# Substitutions in a nanobody against a DUF7662 domain, trial by trial

The target is the DUF7662 domain-containing protein from Chloroflexota.

Target sequence: MLMAKYRPLAKFLEDSARTEGTVILSFAQIEDVTGTALPASARAYRSWWGNDSYHVQAVAWRAAGWRVFKVDMGRQVVTFIRAS

Starting nanobody, numbered sequentially along the chain: QVQLQESGGGLVQPGGSLRLSCSASGSTSSIVYSGWYRQALGKQRELVANIFDDGDIYYIDSVKGRFTISRDNAKNMVYLQMNSLKPEDTAVYFCNAGAPSSSRYPGPISYWGQGTQVTVSS

Folding the sequences together gives this model.
């Protein structure tokens, strides 16, 4: 059930796992990595960034071995932590 | 550029305590998190704890309740208080600091200290 839209983000996080346990990306950086705009809900609702299996974006970063630790909606910055 | 220097490592008996310190110098205003990693002989380096610029803190499960990360922003210092030490805590401990990437190229910016050895042994 991988969403092709978020596969580039998953690949970025997989590559980062070689050296990093924490990755911080802005919303703009995520858009650069995926090559497409984030949906309006990602910018409007903190819950979009939840680690639930209902979220196709969350399936992608969890499959890469990461989870969202926190999101700052005002600064538009997401913190990923390596899931063990 | 940012330079990080650790101190406070050493040899301690099981159940003992150590306090690690990390001094940051250089252009520190871009840093949004600091933390500690450790690397045991023959193993991959692992995250131990992070402290973020907004005060949020993360610990790995194996150290929760025993280790405390803290920061003194006026002195550009980050500390790791390690209590109830166990032989499996034996590792080289690295101070780490990072900033978000400014673009997709390059990736995340992070800085590392040289490491300080912690040995827990009778």
């Amino acid at each position: 059930m991988l969403m092709a839209k978020y596969r580039p983000l998953a690949k970025f996080l997989e590559d980062s796992a070689r050296t990093e346990g924490t990755v911080i990306l802005s919303f703009a950086q995520i858009e650069d990595v995926t090559g497409t705009a984030l949906p309006a809900s990602a910018r409007a609702y903190r819950s979009w960034w939840g680690n639930d299996s209902y979220h196709v974006q969350a399936v992608a970063w969890r499959a890469a071995g990461w989870r969202v630790f926190k999101v700052d909606m005002g600064r538009q910055v997401v913190t990923f932590i390596r899931a063990s | 550029q940012v330079q990080l220097q650790e101190s406070g490592g050493g040899l301690v008996q099981p159940g003992g305590s150590l306090r690690l310190s990390c001094s940051a110098s250089g252009s520190t205003s871009s840093i949004v998190y600091s933390g500690w990693y450790r690397q045991a002989l023959g193993k991959q380096r692992e995250l131990v704890a992070n402290i973020f610029d907004d005060g949020d803190i993360y610990y790995i499960d194996s150290v929760k309740g025993r280790f405390t990360i803290s920061r003194d922003n006026a002195k550009n210092m980050v500390y790791l208080q390690m209590n109830s030490l166990k032989p499996e805590d034996t590792a080289v401990y690295f101070c780490n600091a990072g900033a978000p990437s400014s673009s997709r190229y390059p990736g995340p910016i992070s800085y590392w200290g040289q490491g300080t050895q912690v040995t827990v042994s009778s």

Every structure and every outcome below was computed; none was measured in an assay.

**Trial 1.** Y33Q/R104N changed one residue in CDR1 and one in CDR3. In the starting design, the binder's Y33 lay against T22 and I24 on a strand of the target, while R104 had no lasting contact with the target. Following Y33Q/R104N, this binder was predicted to bind the target more weakly, so the starting design remained the current lead. The model gave no trustworthy placement for either new side chain. Glutamine has no aromatic ring to cover I24, which may have contributed, but the two substitutions were not tested apart.

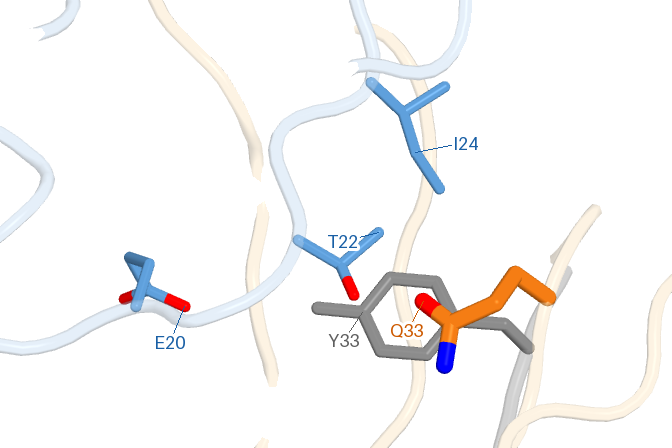
Close-up of Y33Q, with the old side chain gray, the new one orange and the target's E20, T22 and I24 blue. Each close-up shows one of several predicted models, with close polar atoms joined by dashes; only those that persist from model to model count as bonds in the text.

**Trial 2.** Y58W/P108T changed CDR2 and CDR3. The binder's Y58 rested on the target's F69 and I81, two strand residues, and P108 touched F12 on a helix. My guess, going by the computed ranking, is that Y58W/P108T strengthens binding, and both substitutions were carried into the current lead. W58 kept the contacts with F69 and I81, T108 made only slight contact with T22 and I24, and the neighboring P106 now reached V33. The salt bridge from the binder's D53 to the target's R75 disappeared. A larger aromatic surface over F69 and I81 is a plausible source of the gain, though P108T may share in it.

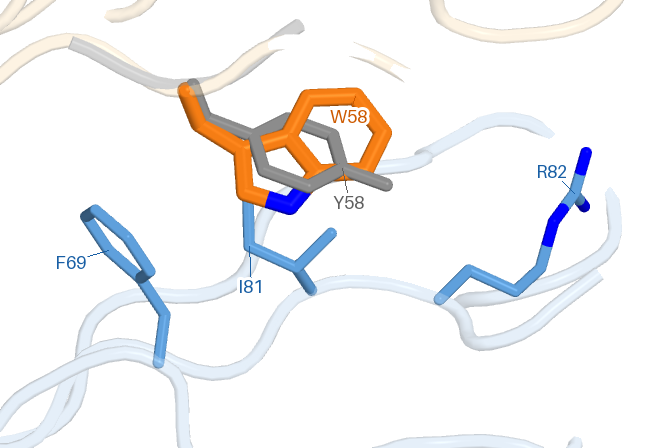
Close-up of Y58W, with the target's F69, I81 and R82.

**Trial 3.** D56W/P106W placed a tryptophan in CDR2 and another in CDR3. In the current lead, D56 lay against F69 and K70 and formed a salt bridge with K70, while P106 nestled among F12, L25, Q29 and V33 of the target. If you make D56W/P106W in this binder, predicted binding to the target goes down, and by a wide margin. The current lead was kept. Neither tryptophan settled into a reliable position. D56W removes a negative charge facing a lysine, and P106W puts a much bulkier side chain into an occupied space; either could have done the damage, and the pair does not say which.

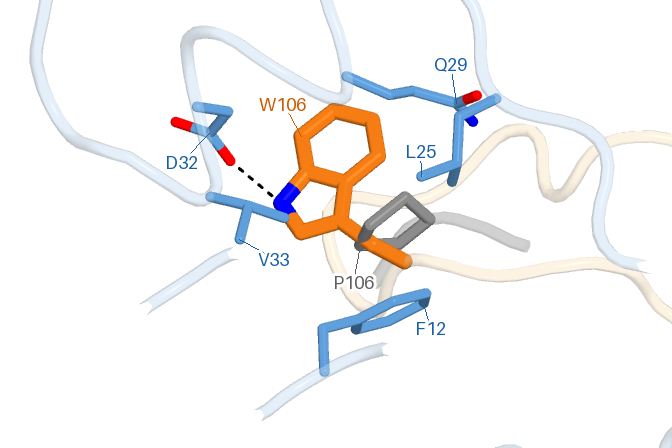
Close-up of P106W, with the target's F12, L25, Q29, D32 and V33.

**Trial 4.** D54Y/W58F changed two positions in CDR2. The binder's D54 formed a salt bridge with the target's K70, and W58 covered F69 and I81. For the D54Y/W58F variant, the predicted binding affinity declined sharply, and the current lead stayed in place. The modelled interface was no longer dependable at either position. Tyrosine carries no negative charge to pair with K70, and phenylalanine offers less aromatic surface than tryptophan. The first loss looks like the heavier one, but that is an inference, since the two were changed together.

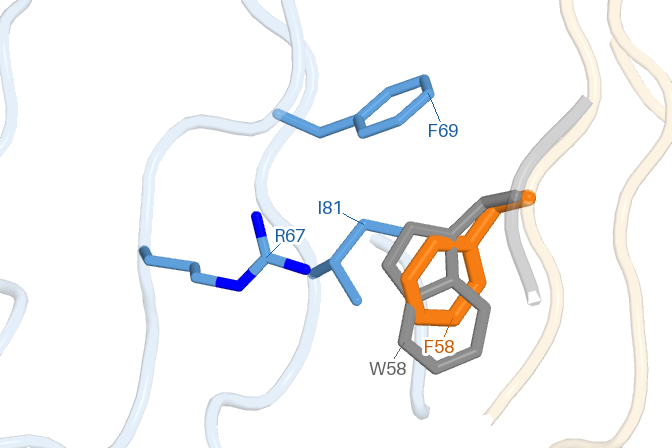
Close-up of W58F, with the target's R67, F69 and I81.

**Trial 5.** D56S was a single substitution in CDR2. As before, the binder's D56 touched F69 and K70 and held a salt bridge with K70. Following D56S, this binder was predicted to bind the target about as strongly as before, which was not enough to displace the current lead. S56 replaced the salt bridge with a hydrogen bond to K70, and T108 in CDR3 gained contact with I24. Serine is small and polar, so it probably still suits the lysine, and D54 remained nearby to supply negative charge. The charge at position 56 therefore seems useful but replaceable.

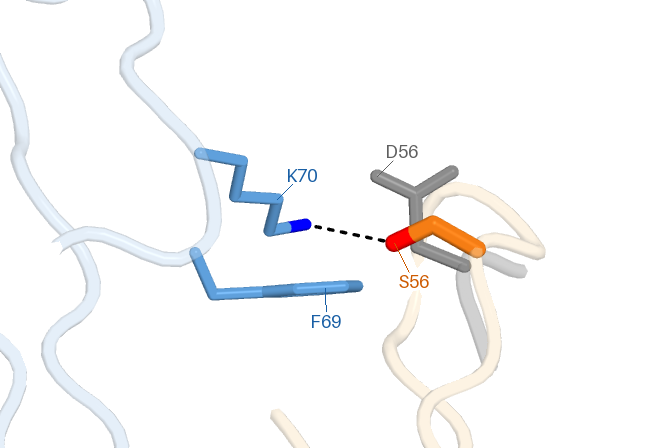
Close-up of D56S, with the target's F69 and K70.

**Trial 6.** W58P/S110Y changed CDR2 and the far end of CDR3. The binder's W58 lay over F69 and I81, and S110 made a hydrogen bond to E20 in a loop of the target. My guess is that W58P/S110Y weakens binding, since the variant was predicted to be plainly worse; the current lead did not change. No reliable placement emerged for P58 or Y110. Proline cannot supply the aromatic surface that tryptophan laid on F69 and I81, and tyrosine is far larger than the serine beside E20. Which of these mattered more is unresolved.

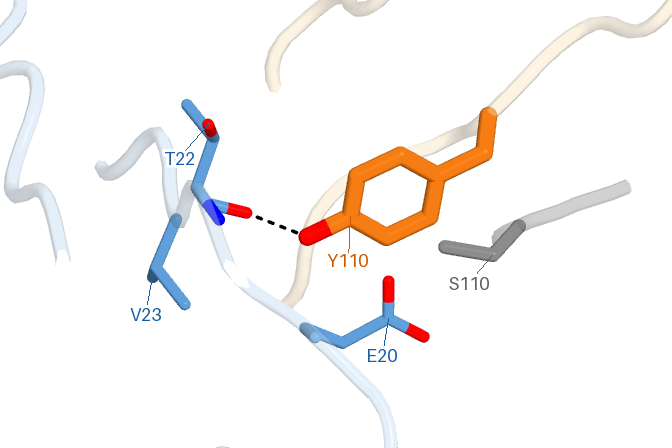
Close-up of S110Y, with the target's E20, T22 and V23.

**Trial 7.** S102R was a single substitution in CDR3, at a residue with no lasting contact with the target. If you make S102R in this binder, predicted binding to the target stays about where it was. The current lead was retained. R102 found no steady partner either, although Y105, further along the same loop, now touched F12. A side chain that reaches nothing before or after the change would be expected to matter little, and that fits the result here.

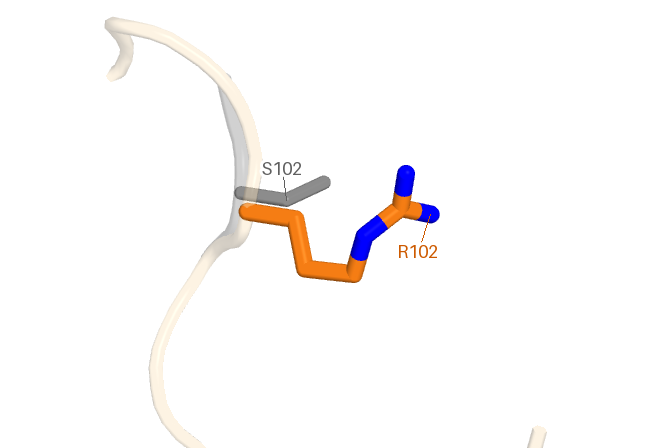
Close-up of S102R, where no target residue is close enough to be drawn.

**Trial 8.** F52N/T108V changed CDR2 and CDR3. The binder's F52 sat at the center of a patch formed by T22, F69, K70 and T79 of the target, while T108 made only light contact with T22 and I24. For the F52N/T108V variant, the predicted binding affinity fell a long way, and the current lead was kept. The model could not place N52 or V108 with any assurance. Asparagine is smaller and polar, a poor substitute for an aromatic ring against F69, so F52N is the likelier cause. T108V was never tried alone, however, and cannot be cleared.

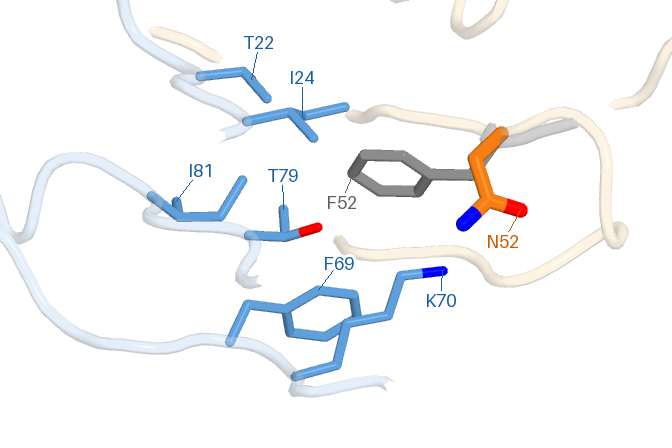
Close-up of F52N, with the variant laid onto the earlier design's pose and the target's T22, I24, F69, K70, T79 and I81.

**Trial 9.** G107R was a single substitution in CDR3. The binder's G107, having no side chain, made only faint contact with F12, I24, L25 and Q29. Following G107R, this binder was predicted to bind the target more strongly, and R107 joined the current lead. The arginine lay against I24, L25 and Q29, and its backbone hydrogen-bonded with that of I24. Nearby, the backbone of R104 formed a hydrogen bond to Q29, Y105 reached F12, and F52 reached I81; contacts from L47 to I81 and from P106 to V33 were lost. The long side chain probably helped by covering target surface that glycine left open.

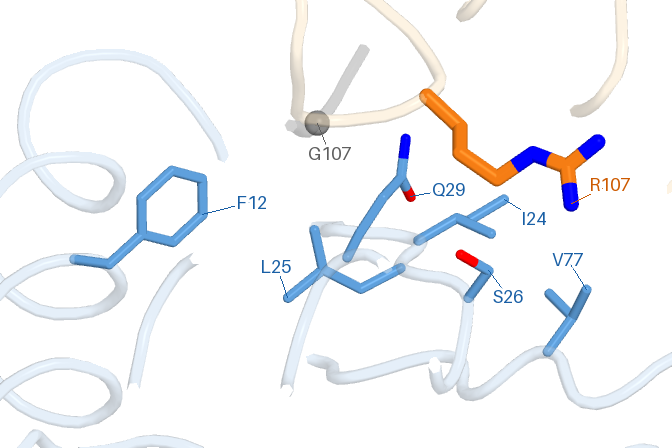
Close-up of G107R, with the target's F12, I24, L25, S26, Q29 and V77.

**Trial 10.** N50A/P106G trimmed one residue in CDR2 and one in CDR3. The binder's N50 made a hydrogen bond to T22, and P106 rested on F12. My guess is that N50A/P106G weakens binding considerably, as the prediction was far worse; the current lead stood. Neither shortened position was modelled with confidence. Alanine's side chain cannot form the hydrogen bond that asparagine made to T22, and glycine has no side chain to cover F12. Both losses are plausible contributors, and nothing here separates them.

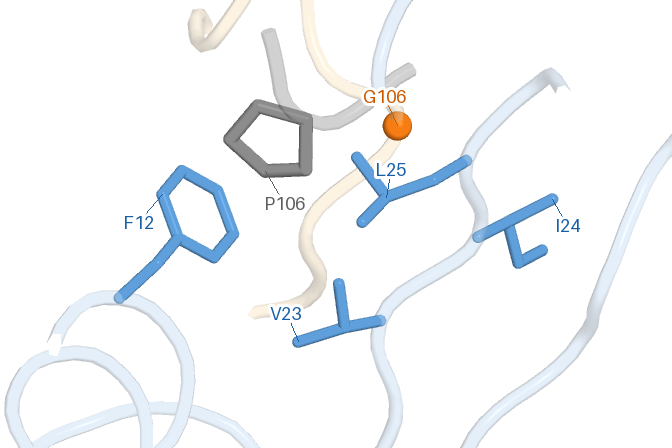
Close-up of P106G, with the target's F12, V23, I24 and L25.

**Trial 11.** F52W/R104Q changed CDR2 and CDR3. The binder's F52 touched T22, F69, K70, T79 and I81. R104 had a backbone hydrogen bond to Q29 and a salt bridge with D32, both helix residues of the target. If you make F52W/R104Q in this binder, predicted binding to the target goes down steeply. The current lead was unchanged, and neither new side chain had a dependable position. Tryptophan is aromatic but larger than phenylalanine and may not fit among so many neighbors; glutamine is neutral and cannot keep the salt bridge. The blame may lie with either or both.

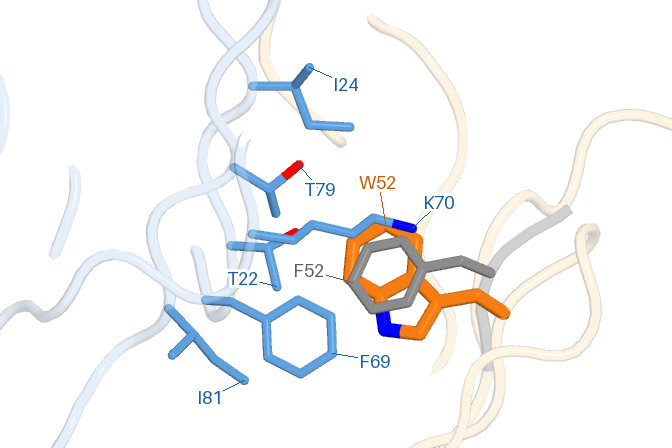
Close-up of F52W, with the target's T22, I24, F69, K70, T79 and I81.

**Trial 12.** S102R was made again, this time in the lead containing R107. S102 still had no lasting contact with the target. For the S102R variant, the predicted binding affinity declined, and the current lead kept serine. R102 again touched nothing steadily. The one recorded loss was in the framework, where the side chain of R45 no longer hydrogen-bonded to the backbone of T19. The contacts give no clear explanation for why the same substitution was neutral earlier and unfavorable here.

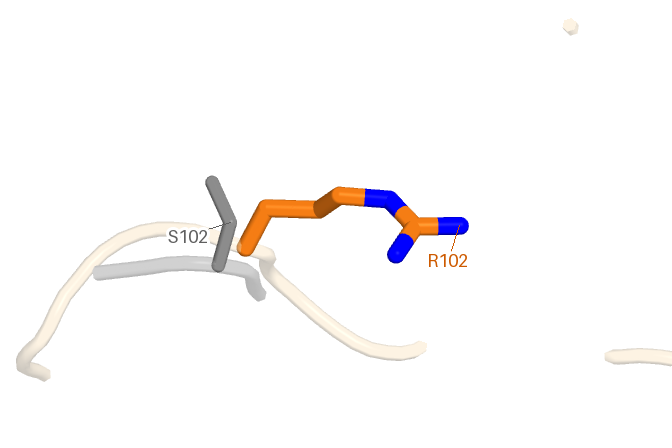
Close-up of S102R in the lead with R107, where no target residue is close enough to be drawn.

**Trial 13.** D54E was a single substitution in CDR2, exchanging one acid for a longer one. The binder's D54 held its salt bridge with K70. Following D54E, this binder was predicted to bind the target more weakly, so D54 stayed in the current lead. E54 kept the salt bridge, L47 gained contact with I81, and R107 gained contact with V77. The listed contacts therefore do not explain the decline. The added length may suit this position less well, but that is only a suggestion.

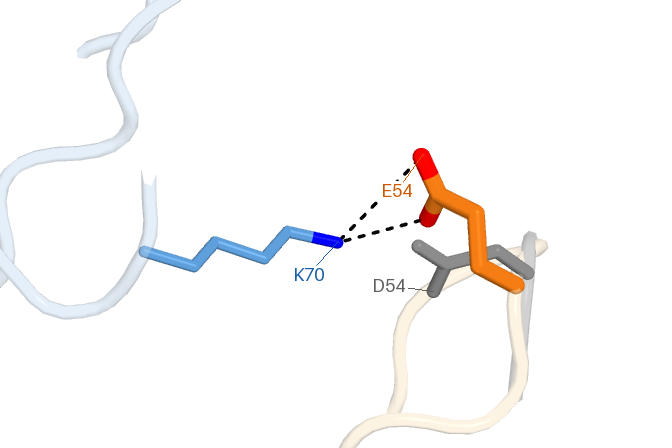
Close-up of D54E, with the target's K70.

**Trial 14.** P100F was a single substitution near the start of CDR3. The binder's P100 had no steady contact with the target. My guess is that P100F strengthens binding, and strongly, because the prediction was far better; F100 entered the current lead. The new ring lay against I24 and V77, two strand residues. Y33 gained a hydrogen bond to the backbone of T22, F52 reached I24, and D53 formed a salt bridge with R75. R45's hydrogen bond to T19, F52's contact with I81 and R104's backbone hydrogen bond to Q29 were lost. The likeliest reason for the gain is new hydrophobic contact where proline had made none.

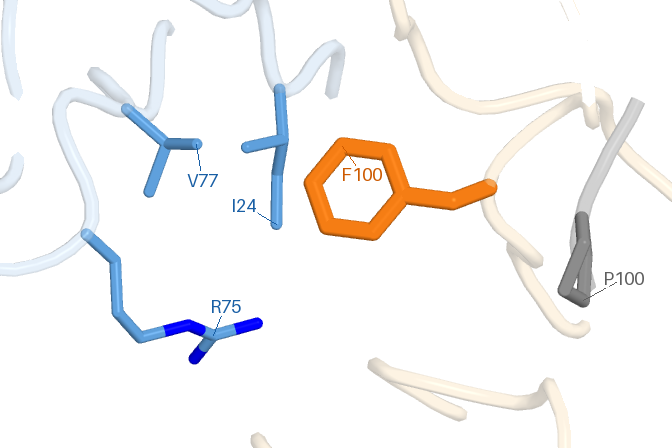
Close-up of P100F, with the target's I24, R75 and V77.

**Trial 15.** R107G returned one CDR3 position to glycine with F100 in place. The binder's R107 covered F12, L25 and Q29. If you make R107G in this binder, predicted binding to the target goes down. The current lead kept its arginine. G107 only grazed I24, L25 and Q29. P106 moved onto F12 and Q29, but F100 lost V77, and Y105 lost A28 and Q29. This agrees with the earlier gain from G107R: the arginine's reach appears to be worth having in both settings.

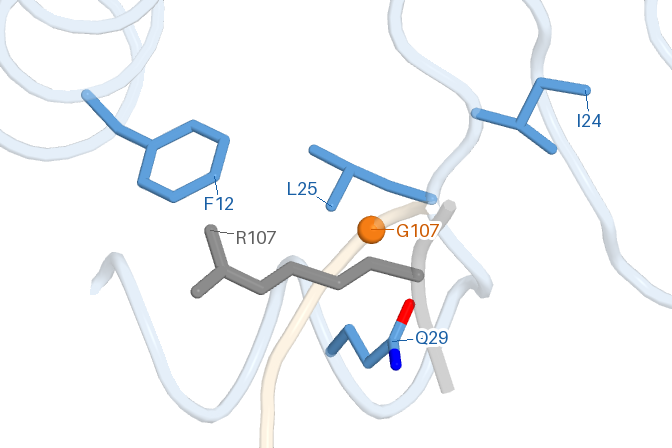
Close-up of R107G, with the target's F12, I24, L25 and Q29.

**Trial 16.** S102R/R107G combined two CDR3 substitutions. S102 had no steady contact with the target, and R107 again covered F12, L25 and Q29. For the S102R/R107G variant, the predicted binding affinity declined, leaving the current lead as it was. R102 still found no partner. The backbone of G107 made a hydrogen bond to Q29 and P106 touched F12, but Y105 lost A28, Q29 and D32. Losing the arginine's side chain is a sufficient explanation, as R107G alone was also unfavorable; an arginine at 102 did not make up for it.

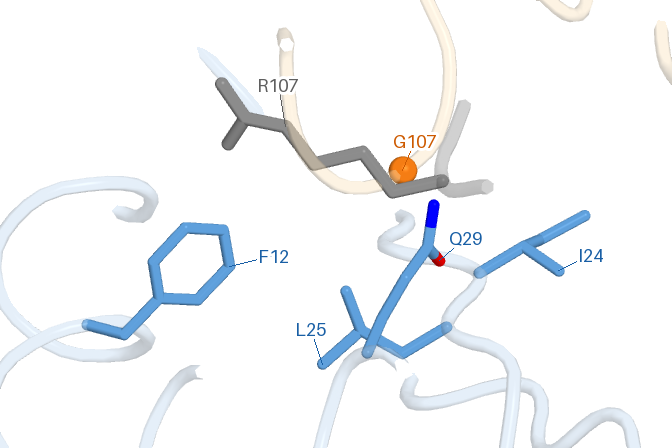
Close-up of R107G in the S102R/R107G variant, with the target's F12, I24, L25 and Q29.

The overall best design was therefore the lead from trial 14, which carries Y58W, P108T, G107R and P100F and was predicted to bind far better than the starting nanobody.

Final sequence: QVQLQESGGGLVQPGGSLRLSCSASGSTSSIVYSGWYRQALGKQRELVANIFDDGDIWYIDSVKGRFTISRDNAKNMVYLQMNSLKPEDTAVYFCNAGAFSSSRYPRTISYWGQGTQVTVSS

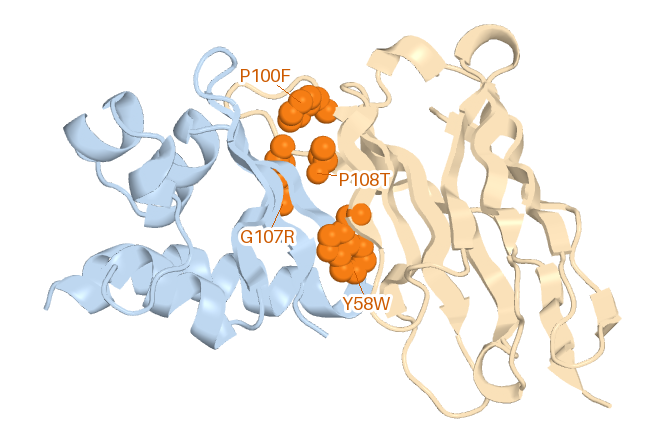
The whole final complex, with the target pale blue, the binder pale orange and the side chains that differ from the start shown as orange spheres.

**What this target wants from a binder.** The predictions favor aromatic side chains over the target's exposed strands. Phenylalanine at 100, against I24 and V77, has the clearest support because it was tested alone. Phenylalanine at 52 and tryptophan at 58 cover the patch around F69, and every replacement tried there came out worse, though always alongside another change. Tyrosine at 33 also looks worth keeping, with the same reservation.

Near K70, the predictions favor negative charge. Aspartate at 54 was preferred even to glutamate, while position 56 tolerated serine. Arginine at 107 is well supported, since gaining it helped and losing it hurt. Asparagine at 50, proline at 106 and serine at 110 make sensible contacts with T22, the F12 region and E20, but their individual worth was never isolated.

The predictions advise against removing aromatic surface near F69, removing the acid at 54, or forcing bulk into position 106, with the last resting on a paired trial. They also give no reason to put arginine at 102, where it found no partner and was at best neutral.